The target is a bacterial DUF1330 domain-containing protein.

Target sequence: MPNDSRPKGYWVAHVDVHDMERYKDYINANGPVFAEYDARFLVRGGGREVREGQFRSRTVVIEFKDFETAKACYDSMAYQDAKALRDPVSAGDMQIIEGYGE

Starting minibinder sequence: QELTPEEQEIEQKMDQLQQILDENSRAMVKALKKLGVSRRGMRIAVKAMGATLKEIMEAVEEYLKSQQ

All structures and binding effects described here were predicted by computation, and none was measured.

The first step put glutamate in place of Ser25, a residue in the binder's first helix that grazed the target's Pro32 and Ala35. As a result, predicted affinity fell sharply. The variant had no reliable bound pose, perhaps because a longer, charged side chain fitted badly against these nonpolar residues. The starting design remained the reference, the best design so far and the basis for the next substitution.

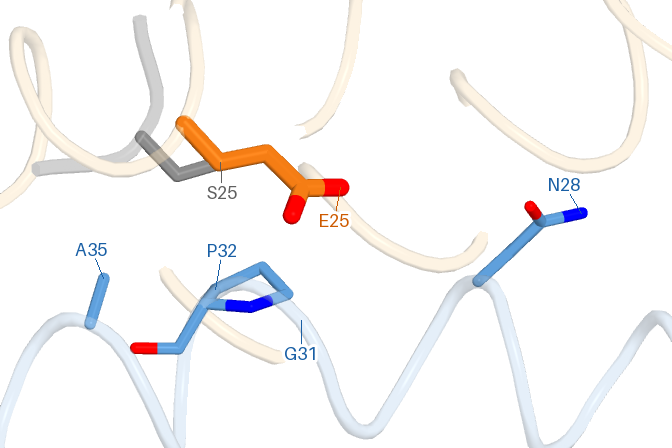
Glutamate in place of Ser25 near the target's Pro32 and Ala35, with the old side chain gray, the new one orange and target residues blue. Dashes in these pictures mark polar contacts in a single prediction; the description keeps to bonds found in a majority of the models.

The second step placed glutamine at Asp22, also in the first helix, where the aspartate formed a salt bridge with the target's Arg44. The substitution undermined the modelled interaction and was dropped. Gln22 hydrogen-bonded to the backbone of the target's Ile27, and the binder's Lys33 paired with the target's Asp38, but these gains apparently did not repay the lost salt bridge.

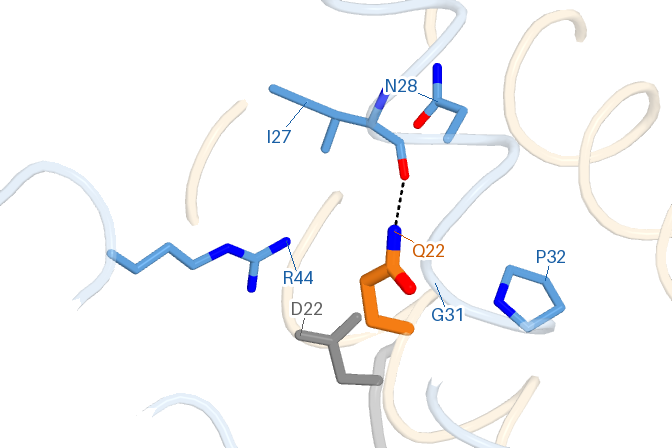
Glutamine in place of Asp22, with the target's Ile27 and Arg44.

Next came tryptophan in place of Val29, which lay in the first helix against the target's Ala35 and Glu36. The predicted interaction with the target suffered badly. No dependable complex emerged, suggesting that a space suited to valine could not hold a bulky double ring. Valine stayed.

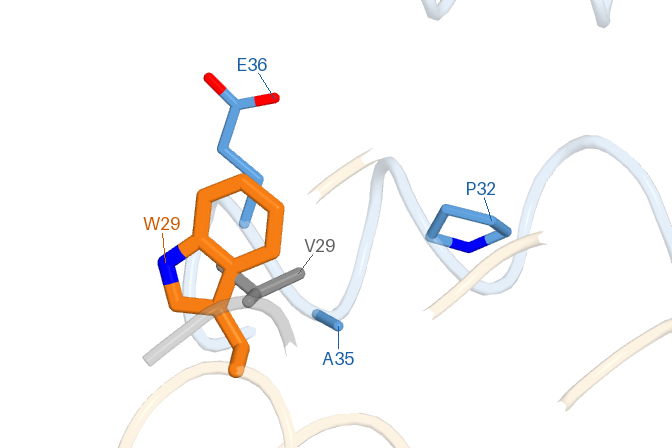
Tryptophan in place of Val29, beside the target's Pro32, Ala35 and Glu36.

In the binder's second helix, glutamate was tried in place of Lys54, which rested on the target's Asp25 and Asn28 and formed a salt bridge with the aspartate. The computed verdict was that this strongly destabilized binding, and lysine was retained. The variant could not be placed with confidence. Reversing the charge probably turned attraction to the target's Asp25 into repulsion, where the binder's Glu58 already brought a negative charge close.

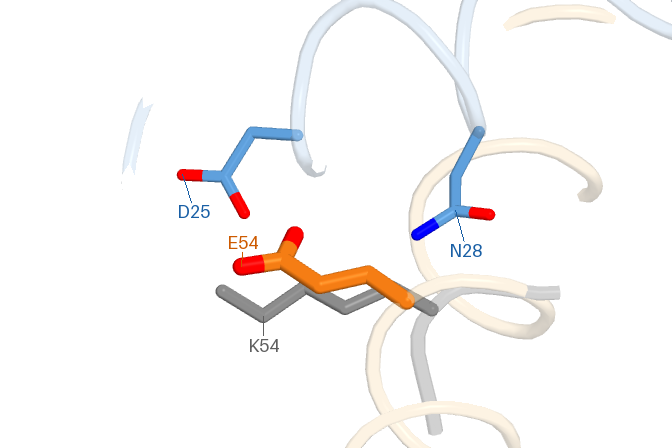
Glutamate in place of Lys54, with the target's Asp25 and Asn28.

The fifth step introduced aspartate in place of Gln19, a first-helix residue with no lasting contact with the target. With this substitution, predicted affinity increased. Asp19 just reached the target's Arg44, and the binder's Ser25 settled against the target's Pro32. Opposite charges attract even without close packing, so a second acid near the arginine plausibly helped. This variant became the reference.

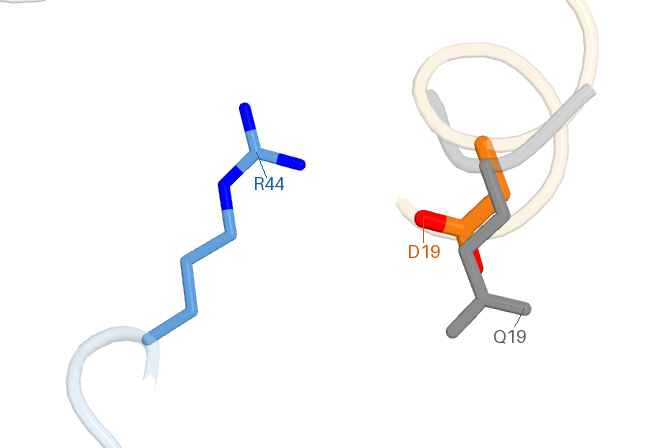
Aspartate in place of Gln19, with the target's Arg44.

Methionine was then put in place of Leu53, which packed from the second helix against the target's Asn28 and Pro32. The modelled interaction was essentially undisturbed. Met53 kept the contact with the proline but not the one with the asparagine, which therefore seemed to matter little. With no clear gain, the reference stood.

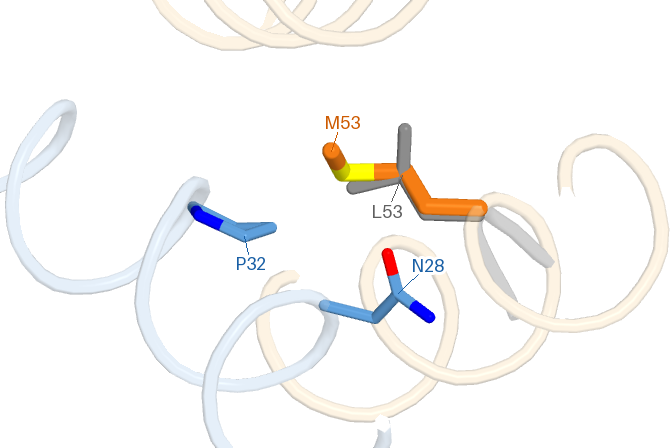
Methionine in place of Leu53, near the target's Asn28 and Pro32.

The seventh step combined leucine in place of Met42 with isoleucine in place of Lys54. The methionine had leaned on the target's Glu36, while the lysine had touched the target's Asn28 and paired with its Asp25. The predicted interaction with this double variant suffered, and both substitutions were discarded.

Leu42 still met the glutamate, and Ile54 touched the aspartate but could form no salt bridge. Elsewhere, the binder's Arg43 lost its hold on the target's Ala78 and Asp81, and the binder's Leu53 left the target's Asn28. Losing the lysine's charge was a plausible cause, though the two substitutions were not tested separately.

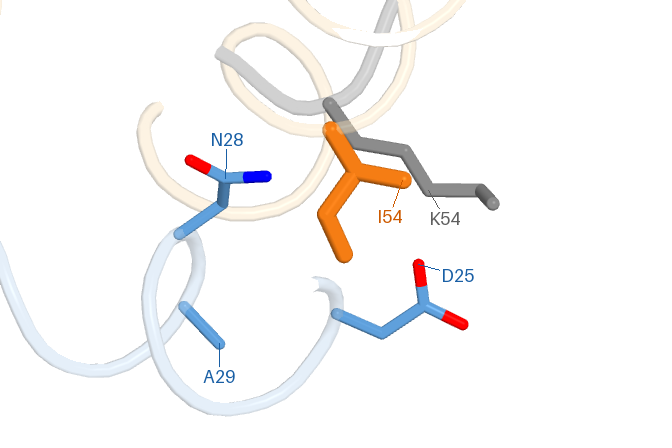
Isoleucine in place of Lys54, with the target's Asp25, Asn28 and Ala29.

Farther along the second helix, arginine was placed at Glu61, which formed a salt bridge with the target's Lys24 but also lay near the like charge of its Glu21. The substitution was judged destabilizing for predicted binding and was not kept. Arg61 set a positive charge beside the lysine, which probably cost more than was gained by removing the repulsion between the acids.

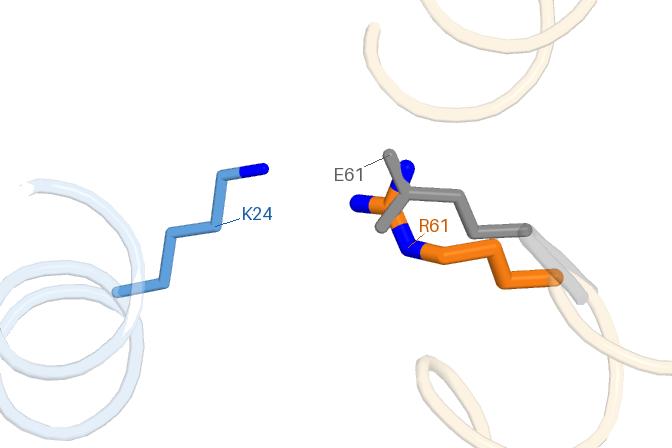
Arginine in place of Glu61, with the target's Lys24.

The ninth step put aspartate in place of Arg26. From the first helix, this arginine packed on the target's Ala35 and reached into the following loop, making a salt bridge with Asp38 and a hydrogen bond to the backbone of Ala39. As a result of the substitution, predicted affinity dropped steeply, and no trustworthy pose remained. A short acid presumably lacked both the reach and the hydrogen-bond donors of arginine, and would repel the target's Asp38. Arginine stayed.

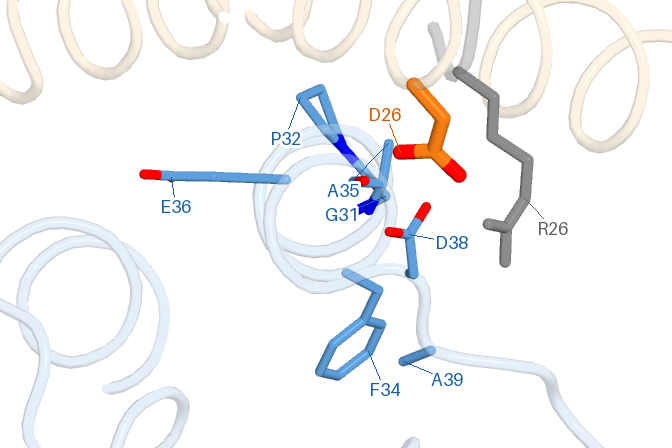
Aspartate in place of Arg26, overlaid on the earlier design's pose near the target's Ala35, Asp38 and Ala39.

Asparagine was next tried in place of Leu53, the binder residue resting on the target's Asn28 and Pro32. The substitution left the computed interaction about as it was, and the reference did not change. Asn53 only brushed those residues. The binder's Gln18 and Val46 gained packing on the target's Ile27 and Glu36, respectively, while the binder's Arg43 lost the target's Ala78 and Asp81. These shifts may have cancelled out, but position 53 did not appear to need a hydrophobic side chain.

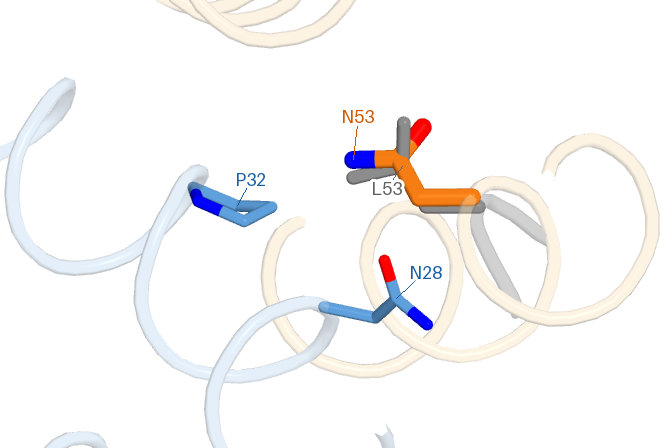
Asparagine in place of Leu53, near the target's Asn28 and Pro32.

The eleventh step brought asparagine in place of Val46, which sat in the second helix against the target's Pro32 and Val33. The modelled interaction suffered, so valine was kept. Asn46 preserved that packing and even added a hydrogen bond to the target's Glu36. The likely cost was burial: an amide sheds water to sit on a nonpolar surface, and a new hydrogen bond need not make up for that.

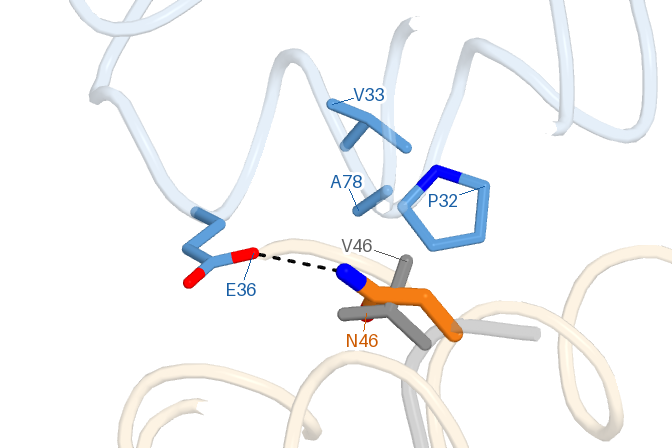
Asparagine in place of Val46, with the target's Pro32, Val33 and Glu36.

Tyrosine was then introduced in place of Arg43, a second-helix residue that lay on the target's Met77 and Ala78 and formed a salt bridge with its Asp81. The predicted verdict was that this stabilized binding. Tyr43 kept the packing and hydrogen-bonded to the aspartate, while the binder's Val46 gained contact with the target's Glu36. An aromatic ring probably suited the nonpolar patch better than a flexible, charged chain, with the hydroxyl still satisfying the acid. This variant, carrying Asp19 and Tyr43, became the reference.

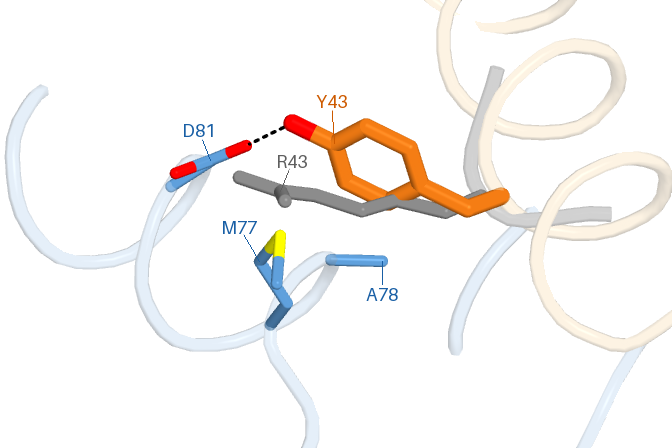
Tyrosine in place of Arg43, with the target's Met77, Ala78 and Asp81.

The thirteenth step revisited arginine in place of Glu61, which in the new reference still paired with the target's Lys24. This time predicted affinity held, and the reference was unchanged. Arg61 touched the lysine despite their like charges, while salt bridges appeared between the binder's Glu11 and that lysine, and between the binder's Arg26 and the target's Asp38. These may have offset the loss seen before, a reminder that a substitution's effect can depend on the design that receives it.

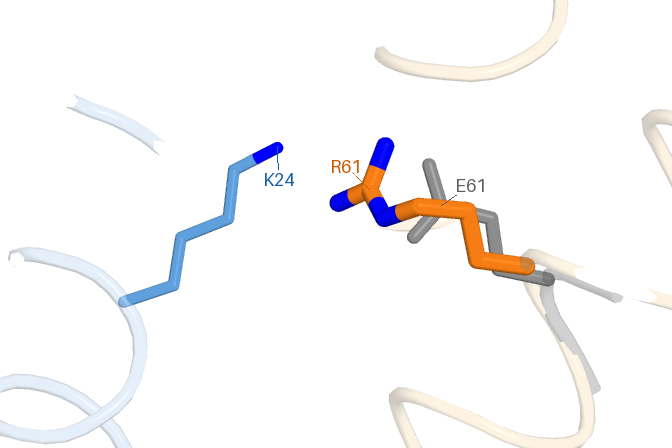
Arginine in place of Glu61 in the Tyr43 design, with the target's Lys24.

Methionine was next put in place of Val46, by now in contact with the target's Pro32, Val33 and Glu36. The substitution severely undermined the predicted interaction and was rejected. No convincing bound arrangement was found. Taken with the asparagine result, this suggested that the site needed a side chain that was compact as well as nonpolar.

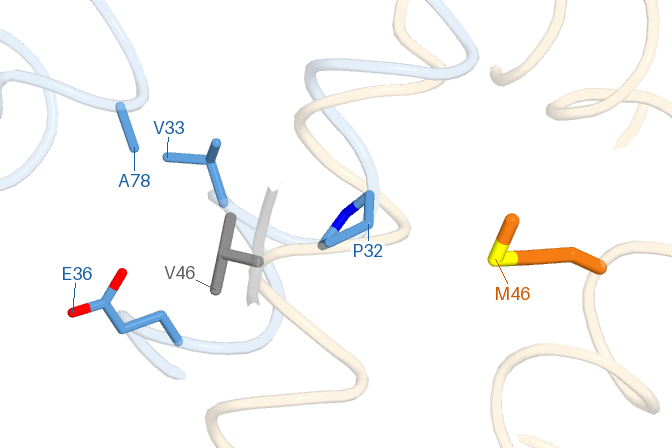
Methionine in place of Val46, overlaid on the earlier design's pose near the target's Pro32, Val33 and Glu36.

The fifteenth step paired valine in place of Met49 with phenylalanine in place of Gly50, both in the second helix. The methionine had packed on the target's Pro32, and the glycine had skimmed the target's Asn28, Ala29 and Pro32. The computed interaction suffered greatly, leaving no reliable pose, and neither substitution was kept. A ring may have crowded the spot where glycine let the helices approach, or the shorter valine may have lost useful packing. The paired change could not distinguish these possibilities.

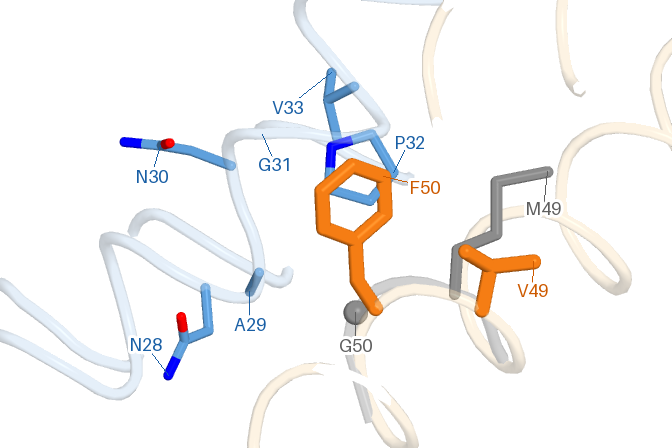
Valine in place of Met49 and phenylalanine in place of Gly50, overlaid on the earlier design's pose near the target's Asn28, Ala29 and Pro32.

Histidine in place of Ser25 was then combined with leucine in place of Lys47. The serine had rested on the target's Pro32, and the lysine, in the second helix, had packed against the target's Asp81 in a salt bridge. Together the substitutions were predicted to be strongly destabilizing for binding, and the reference stood. The bound pose became uncertain. Crowding near the proline, loss of the charge pair, or both could have been responsible.

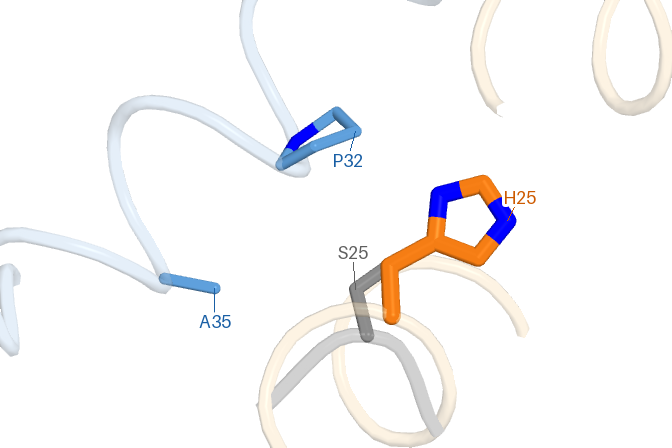
Histidine in place of Ser25, with the target's Pro32 and Ala35.

The seventeenth step put phenylalanine in place of Asp22 and asparagine in place of Leu53. The aspartate had paired with the target's Arg44, and the leucine had packed on the target's Asn28 and Pro32. As a result of the two substitutions, predicted affinity rose, and the variant became the reference.

Phe22 nestled against the target's Gly31, Phe34, Ala35 and Phe41. Asn53 made only glancing contact, and the binder's Lys54 no longer packed on the target's Asp25. Because Asn53 alone had been neutral in an earlier reference, Phe22 was the likelier source of the gain, although it was never tested alone. Unlike glutamine, it apparently traded the salt bridge for substantial hydrophobic packing, and the binder's Asp19 was now available to partner the target's Arg44.

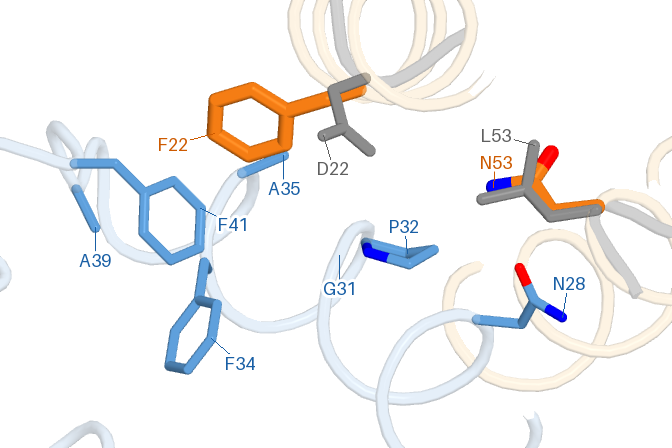
Phenylalanine in place of Asp22 and asparagine in place of Leu53, with the target's Asn28, Gly31, Pro32, Phe34, Ala35 and Phe41.

Asparagine was then placed at Gln1, in the loop at the binder's amino terminus, which had no persistent contact with the target. The modelled interaction was undisturbed. Asn1 likewise stayed clear of the target, which probably explained the lack of effect, and the substitution was not carried forward.

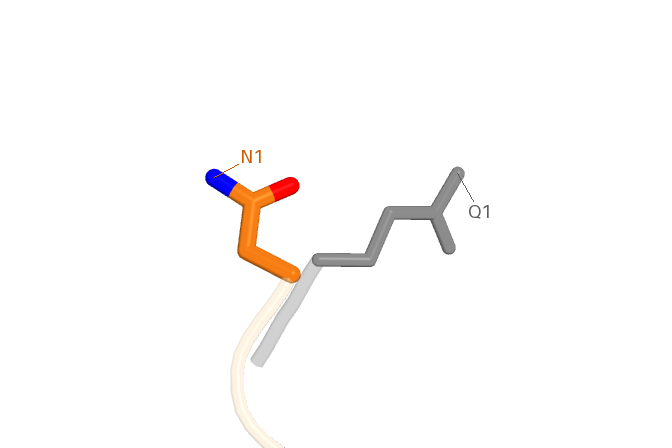
Asparagine in place of Gln1, with no target residue near enough to be drawn.

The nineteenth step combined alanine in place of Ser25 with isoleucine in place of Val46. Both original residues touched the target's Pro32, and the valine also met its Val33 and Glu36. The predicted interaction suffered heavily, with no credible pose, and the pair was discarded. Removing a hydroxyl and adding a carbon are modest changes, and the contacts did not explain so large a loss. A tight fit around the proline was one possibility, but neither substitution could be singled out.

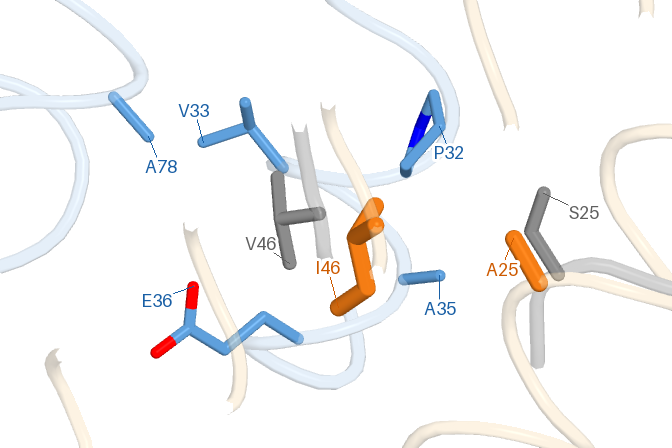
Alanine in place of Ser25 and isoleucine in place of Val46, overlaid on the earlier design's pose near the target's Pro32, Val33, Ala35 and Glu36.

The best design overall was the reference from the seventeenth step, carrying Asp19, Phe22, Tyr43 and Asn53. It was predicted to bind far better than the starting design, with a confidently modelled interface in which its Asp19 formed a salt bridge with the target's Arg44.

Final sequence: QELTPEEQEIEQKMDQLQDILFENSRAMVKALKKLGVSRRGMYIAVKAMGATNKEIMEAVEEYLKSQQ

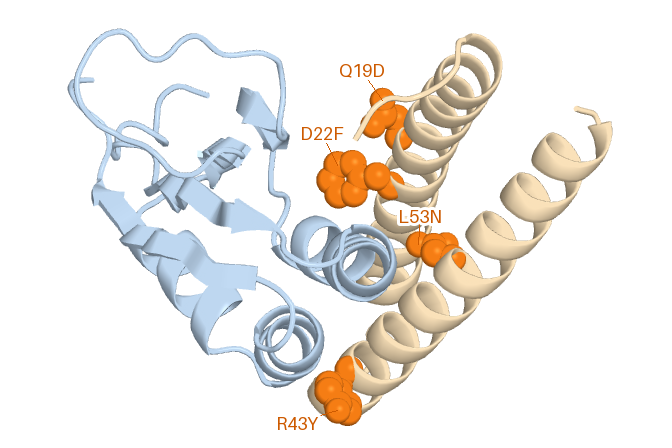
The whole final complex, with the target pale blue, the binder pale orange and the side chains that differ from the start shown as orange spheres.

For this target, the predictions favored a binder whose two helices fitted closely around the helical stretch from Pro32 to Glu36. That fit was best served by small serine at binder position 25, compact valines at 29 and 46, and methionine and glycine left at 49 and 50. Aromatic side chains were favored on either side: phenylalanine at 22 against the target's Phe34 and Phe41, and tyrosine at 43 over its Met77 and Ala78, with a hydrogen bond to its Asp81.

Around this core, the predictions favored complementary charges: an acid at binder position 19 for the target's Arg44, arginine at 26 for its Asp38 and neighboring backbone, and lysine at 54 for its Asp25. Lysine at 47 for the target's Asp81 and glutamate at 61 for its Lys24 were retained on weaker evidence, while positions 1 and 53 tolerated the changes tried. The changes to avoid, by these predictions, were added bulk at the close-fitting positions, a polar side chain at 46, acids at 26 or 54, and giving up a salt bridge without good packing in return.